The target was a CarD family transcriptional regulator from an Acidobacteriota bacterium. Its binding site centred on an exposed β-strand edge, bordered by neighbouring strands, loops and helices. The binder was a 64-residue miniprotein.

Target sequence: MSFRGKLRELIVALEFKKGDKIIYPNHGIGIIQDVITTTIAGMKQSLYRMHIYSNESTVMVPVGNIGEVGLRPIASKKEVDKLFRFLRDGSIDTYGDWKGRYQENSEKMRTGSITQVASVYKNLMLLSEHKPLSYRERKMLDRARYLIVSEVALVVDSTEEAAEKKLDRAVKISIKSALASSA

Starting binder: MTEEELIKFFVEIMYKYLKKKGIPVNKYIAIEINKDKESGKATIEFFADKDKLIGSFIINLKKQ

Folding the sequences together gives this model.
């Protein structure tokens, strides 16, 4: 038995089906409605069709593009536990200037990773302690909060209010630690 | 034409365009469809990557 053969089995791309809940990066929770197989310009194309709850949009993604788009399943309870350990941690990523910071945060938001979104949230929450956020930064903060709260609430089967309170408590710990260290 | 038929039609047009331009469709397309209930219109947006819009259509969903 070769490790190459076993590794190929382990790296088989995620396969979604009707009814699966997923995360569409920067937009949040959606649900797979179906898989459309059609012939376009003489070539067979298969697309996921999904509904995105945050803006009630329909999104179609070719099945071969899910990695590029960053489409992923809902986090596990274990992943949420790890997320809250990260949220409470006093280490907060910072960047040299506003343009670099905004660009890095924008890229993190587009990854679809809940931990990367949490990193953005912590960064902007810390920044807001020192100065008012710009309009674009405030919009990004609000989106990061929505993305975390909505997914956490779904995973732990709680209200969004309960999930938001948990988020606030965790980040407050991180902010206090970060401010104490920089003083 | 039904909503489903209109959407398929515009998806096919965009795919033909991308193929003609030599752009790999499997790397560059997410298709977002947003409906405006008040106007009865839908916007179909095609993205080359997460933030790069390459085309859009506004279609009238009123039928019959």
């Amino acid at each position: 038995m070769s490790f190459r053969g076993k590794l190929r089995e382990l790296i088989v791309a995620l396969e979604f089906k009707k009814g699966d809940k997923i995360i569409y990066p920067n937009h949040g929770i959606g649900i797979i409605q179906d898989v459309i197989t059609t012939t376009i310009a003489g070539m067979k194309q298969s697309l996921y069709r999904m509904h995105i709850y945050s803006n009630e949009s329909t999104v179609m993604v070719p099945v071969g593009n899910i990695g590029e788009v960053g489409l992923r399943p809902i986090a596990s309870k274990k992943e949420v536990d790890k997320l809250f350990r990260f949220l409470r941690d006093g280490s907060i990523d910072t960047y040299g200037d506003w343009k670099g910071r905004y660009q890095e945060n924008s890229e993190k938001m587009r990854t679809g990773s809940i931990t990367q979104v949490a990193s953005v949230y912590k960064n902007l929450m810390l920044l807001s302690e020192h100065k008012p956020l710009s309009y674009r930064e405030r919009k990004m903060l609000d989106r990061a909060r929505y993305l975390i709260v909505s997914e956490v609430a779904l995973v732990v089967d709680s209200t969004e209010e309960a999930a938001e309170k948990k988020l606030d408590r965790a980040v407050k710990i991180s902010i206090k630690s970060a401010l104490a260290s920089s003083a | 034409m039904t909503e489903e038929e209109l959407i398929k039609f515009f998806v096919e047009i965009m795919y033909k365009y991308l193929k003609k331009k030599g752009i790999p469709v499997n790397k560059y397309i997410a298709i977002e469809i947003n409906k405006d209930k008040e106007s009865g219109k839908a916007t179909i947006e095609f993205f080359a990557d997460k933030d790069k819009l390459i085309g859009s259509f506004i279609i009238n969903l009123k039928k019959q």

All structures and effects on binding described here were computed, not measured. At the outset, the binder's first strand paired with the target's, I31 and I33 forming backbone hydrogen bonds to target M60 and T58, respectively. Its first helix lay alongside, reaching target M60, I40 and Q45. Each round tested a mutation in the current lead, the best design up to that point.

The first round tested V11I in the binder's first helix, where valine only grazed target I40 and M60. When introduced into this binder, V11I improved predicted binding and was carried forward. Isoleucine rested against M60, as did binder I33. The extra carbon probably brought the helix within better reach of the nonpolar methionine.

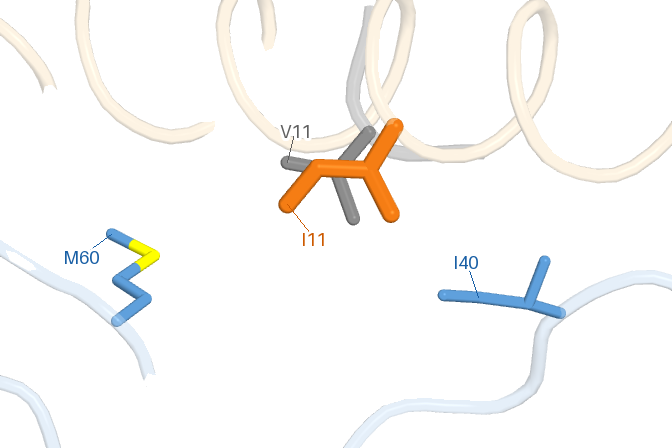
V11I near target I40 and M60, with the old side chain gray, the new one orange and target residues blue. Dashes in these pictures mark polar contacts in a single prediction; the text goes by what most predictions agree on, which may be fewer bonds.

E32S altered a strand glutamate that hydrogen-bonded to target Y24 and lay against both Y24 and V59. The prediction was unfavorable, and glutamate stayed. Serine made only glancing contact with target S57, T58 and V59, and binder Y15 lost target Q45. Serine can form hydrogen bonds, but was probably too short to reach the tyrosine.

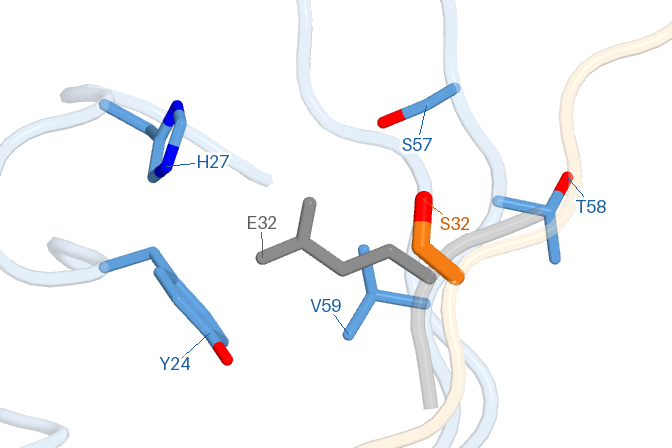
E32S with target Y24, H27, S57, T58 and V59.

E12V replaced a helix glutamate that merely brushed target T39. The predicted outcome for engagement of the target was essentially no change, so the current lead stood. Valine found no lasting contact, and binder I33 slipped off target M60. A nonpolar group presumably gains little without a surface to cover.

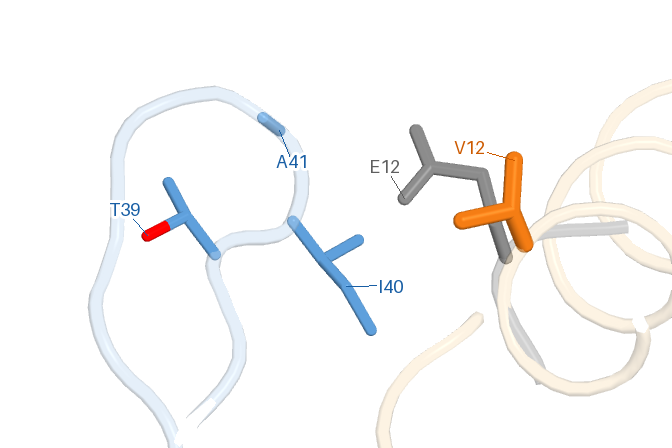
E12V near target T39, I40 and A41.

I31Y changed the strand residue that paired its backbone with target M60 and leaned on that side chain. Modelling suggested that I31Y greatly weakened binding, and it was discarded. The variant could not be placed reliably on the target, leaving no contacts to interpret. Plausibly, a space suited to isoleucine could not accommodate a phenol ring.

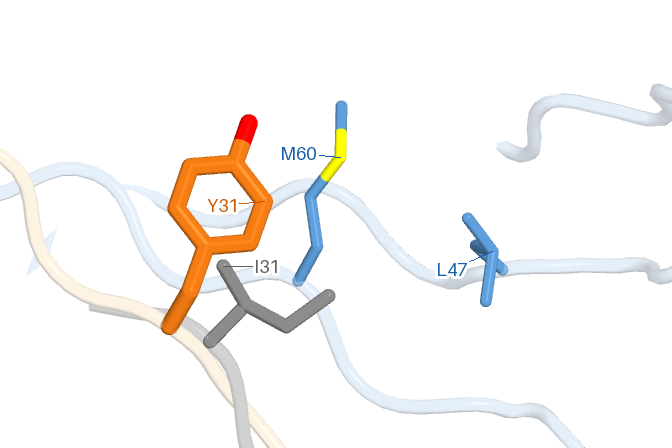
I31Y beside target L47 and M60.

I29A shortened a strand residue in light contact with target V61, P62, N65 and V69. In this binder, it had no appreciable effect on predicted binding and was not adopted. Alanine skimmed the same residues, while binder Y15 lost target Q45. The larger side chain apparently contributed little at this stage.

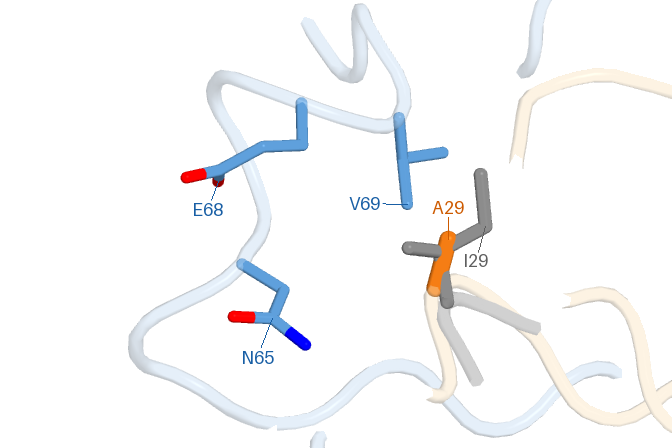
I29A with target N65, E68 and V69.

K8L exchanged a helix lysine that just reached target I36. The computed effect was favorable, and leucine joined I11 in the current lead. It nestled against target I36 and M60, although binder Y15 again lost target Q45. An uncharged, branched side chain probably suited this oily patch better than lysine, whose charged tip prefers water.

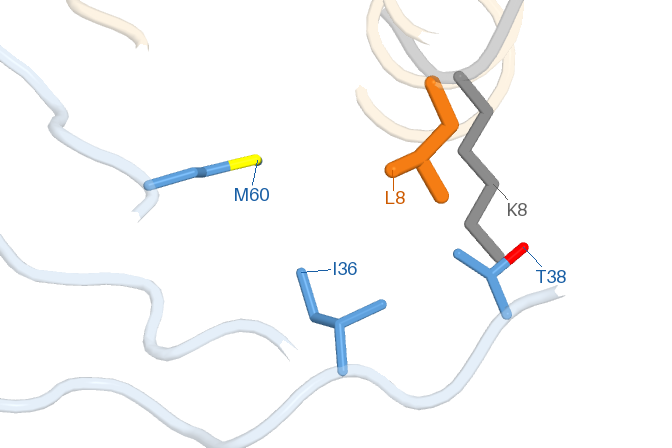
K8L with target I36, T38 and M60.

I33K put a charge on the strand residue that shared a backbone hydrogen bond with target T58 and contacted T58 and M60. The outcome was a large loss in predicted engagement, and isoleucine stayed. No dependable binding arrangement emerged. Lysine may have been costly to shield from water beside the paired strands.

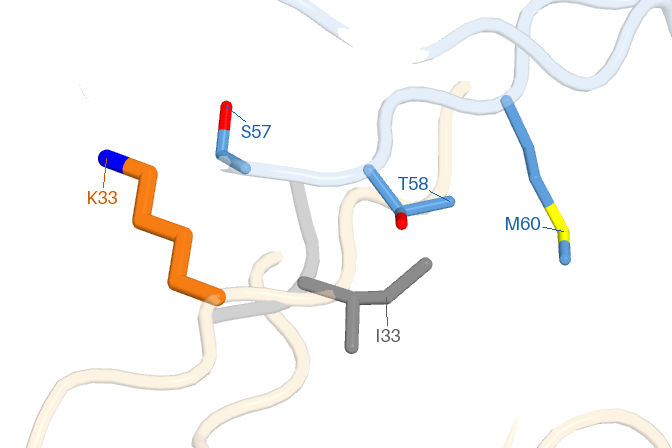
I33K laid onto the earlier design's pose, with target S57, T58 and M60.

F10A removed a ring from the helix that had no persistent contact with the target. The prediction was that F10A strengthened binding, and it entered the current lead. Alanine only brushed target M60, but the surroundings rearranged. Binder E3 gained a hydrogen bond to target T58, and binder I7 settled against target R49 and M60. Meanwhile, binder L8 left target I36, and the side chain of binder I33 left target T58. The benefit was probably indirect, with less bulk letting the helix sit differently.

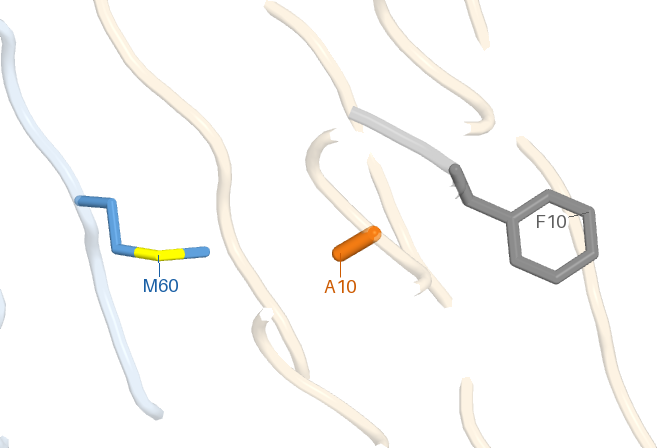
F10A near target M60.

I33R replaced the strand isoleucine, which now touched target M60 while keeping its backbone bond to T58. In the model, the mutation severely impaired binding, and it was rejected. The binder shifted, and arginine held no stable target contact. Binder E4 gained a salt bridge to target R49 and contact with I36, but approached the like-charged D34. Binder E3, I7 and Y28 lost target T58, R49 and L47, respectively. As with lysine, a long charged side chain seemed incompatible with this position.

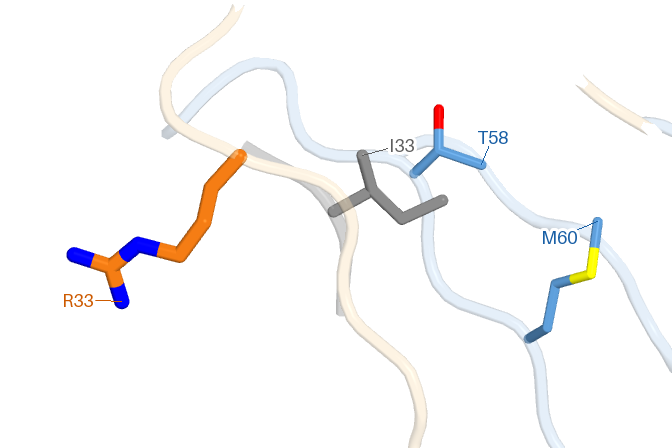
I33R with target T58 and M60.

I29M changed an isoleucine that by now sat against target N65, E68 and V69. The predicted effect was unfavorable, so the current lead was kept. Methionine retained only E68. Binder I33 regained target T58, but binder E3 and I7 lost the contacts that had come with F10A. Since alanine had been tolerated in an earlier lead, the trouble may have been methionine's length and flexibility.

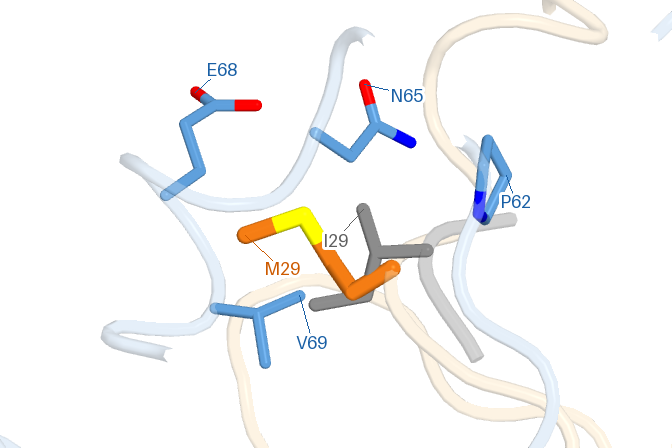
I29M with target P62, N65, E68 and V69.

I31L swapped isoleucine for its isomer at the position that bonded to the backbone of target M60 and touched its side chain. The computed outcome was a loss of engagement, and the mutation was dropped. Leucine preserved both interactions, and binder I7 gained target I36, but binder I11 lost target M60 and binder Y28 lost target L47. Taken with the tyrosine result, this suggested that shape mattered: isoleucine branches nearer the backbone, which favors strands and presents a different surface to its neighbours.

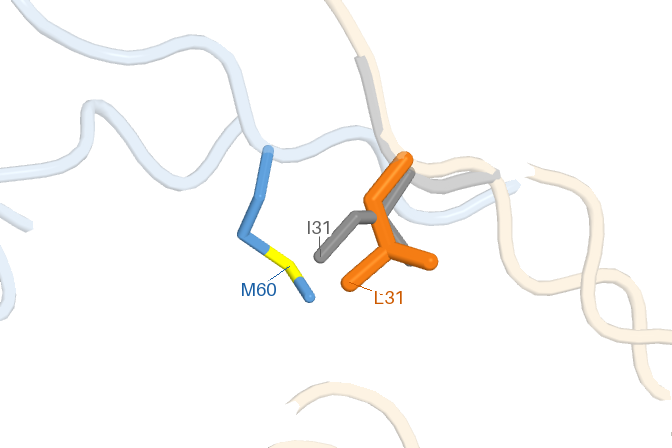
I31L beside target M60.

I33T placed a small polar residue where isoleucine paired with target T58 and touched M60. It was expected from the model to weaken binding sharply, and was not kept. Threonine retained the strand pairing and added a hydrogen bond to the T58 backbone, yet both it and binder I11 lost contact with target M60. All the replacements tried here were polar or charged, suggesting that nonpolar bulk mattered more than an extra hydrogen bond, perhaps also for the binder's own core.

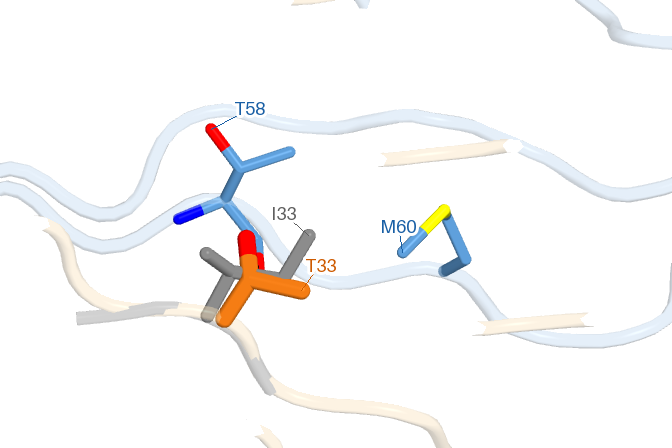
I33T with target T58 and M60.

I7S trimmed a helix residue that lay against target R49 and M60. When introduced, it improved predicted binding and became part of the current lead. Serine still touched M60, and binder I11 gained target L47, although binder E3 lost its bond to target T58 and binder I33 left target M60. These contacts did not clearly explain the gain. As with F10A, a smaller side chain may have let the helix seat better.

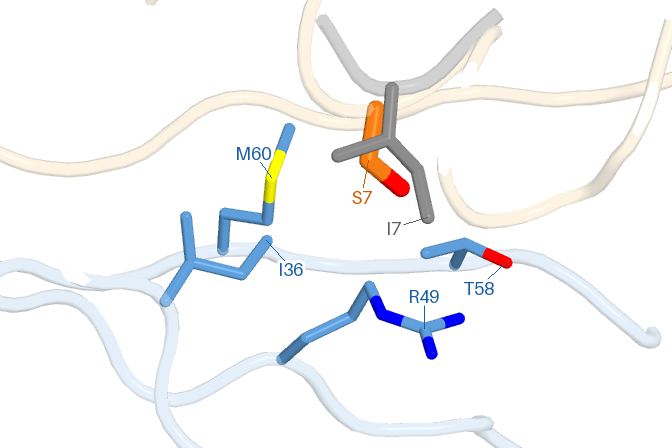
I7S with target I36, R49, T58 and M60.

Y28L replaced a loop tyrosine that hydrogen-bonded to target Q45, lay against Q45, L47 and P62, and bonded through its backbone to N65. The prediction showed little effect, and tyrosine was retained. Leucine kept only the backbone bond, and binder I11 lost target T38 and I40. Why these losses cost so little was unclear from the contacts.

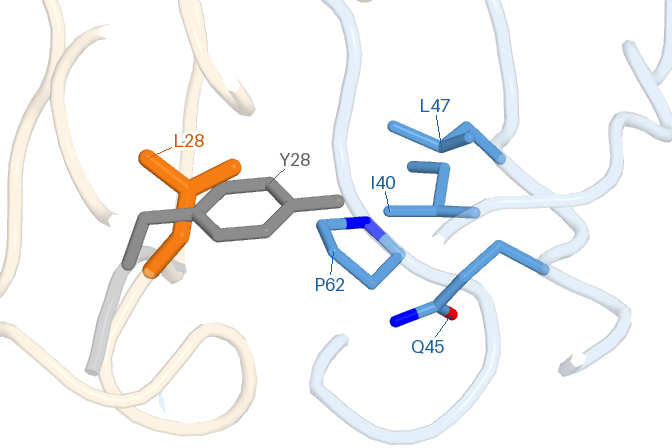
Y28L with target I40, Q45, L47 and P62.

E3N neutralized a helix glutamate that now only skirted target R49 and T58. Predicted engagement was about the same, leaving the current lead in place. Asparagine grazed R49, and binder K50 gained contact with target R110. The glutamate's charge had probably contributed little from so peripheral a position.

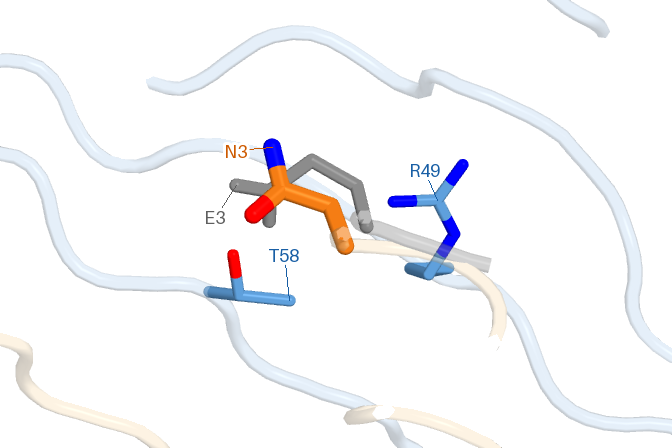
E3N near target R49 and T58.

The best design overall therefore carried I7S+K8L+F10A+V11I, all in the first helix. Its predicted binding was far better than that of the starting binder, and its interface was modelled with confidence.

Final binder: MTEEELSLFAIEIMYKYLKKKGIPVNKYIAIEINKDKESGKATIEFFADKDKLIGSFIINLKKQ

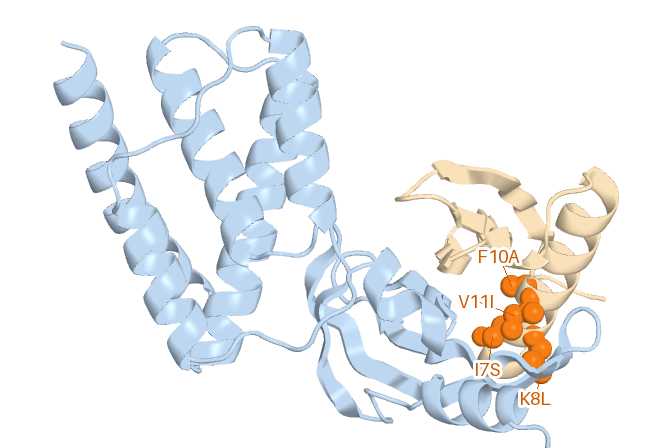
The whole final complex, with the target pale blue, the binder pale orange and the side chains that differ from the start shown as orange spheres.

Above all, the predictions favored a binder strand paired with target T58 and M60, with isoleucine at binder positions 31 and 33. Between them, glutamate at 32 supplied the reach to hydrogen-bond with target Y24. On the helix, they favored isoleucine at 11, covering target T38, I40, L47 and M60, and small residues at 7 and 10. Leucine was preferred to lysine at 8, although its direct contacts did not persist.

Around the rim, binder Y15 and V25 met target I40, and binder D51 formed a salt bridge with target R110, though none of these was varied. Binder positions 3, 12 and 28 tolerated the replacements tried, as did 29 with alanine. The predictions argued most strongly against polar or charged side chains at binder position 33 and tyrosine at 31, and also against leucine at 31, serine at 32 and methionine at 29.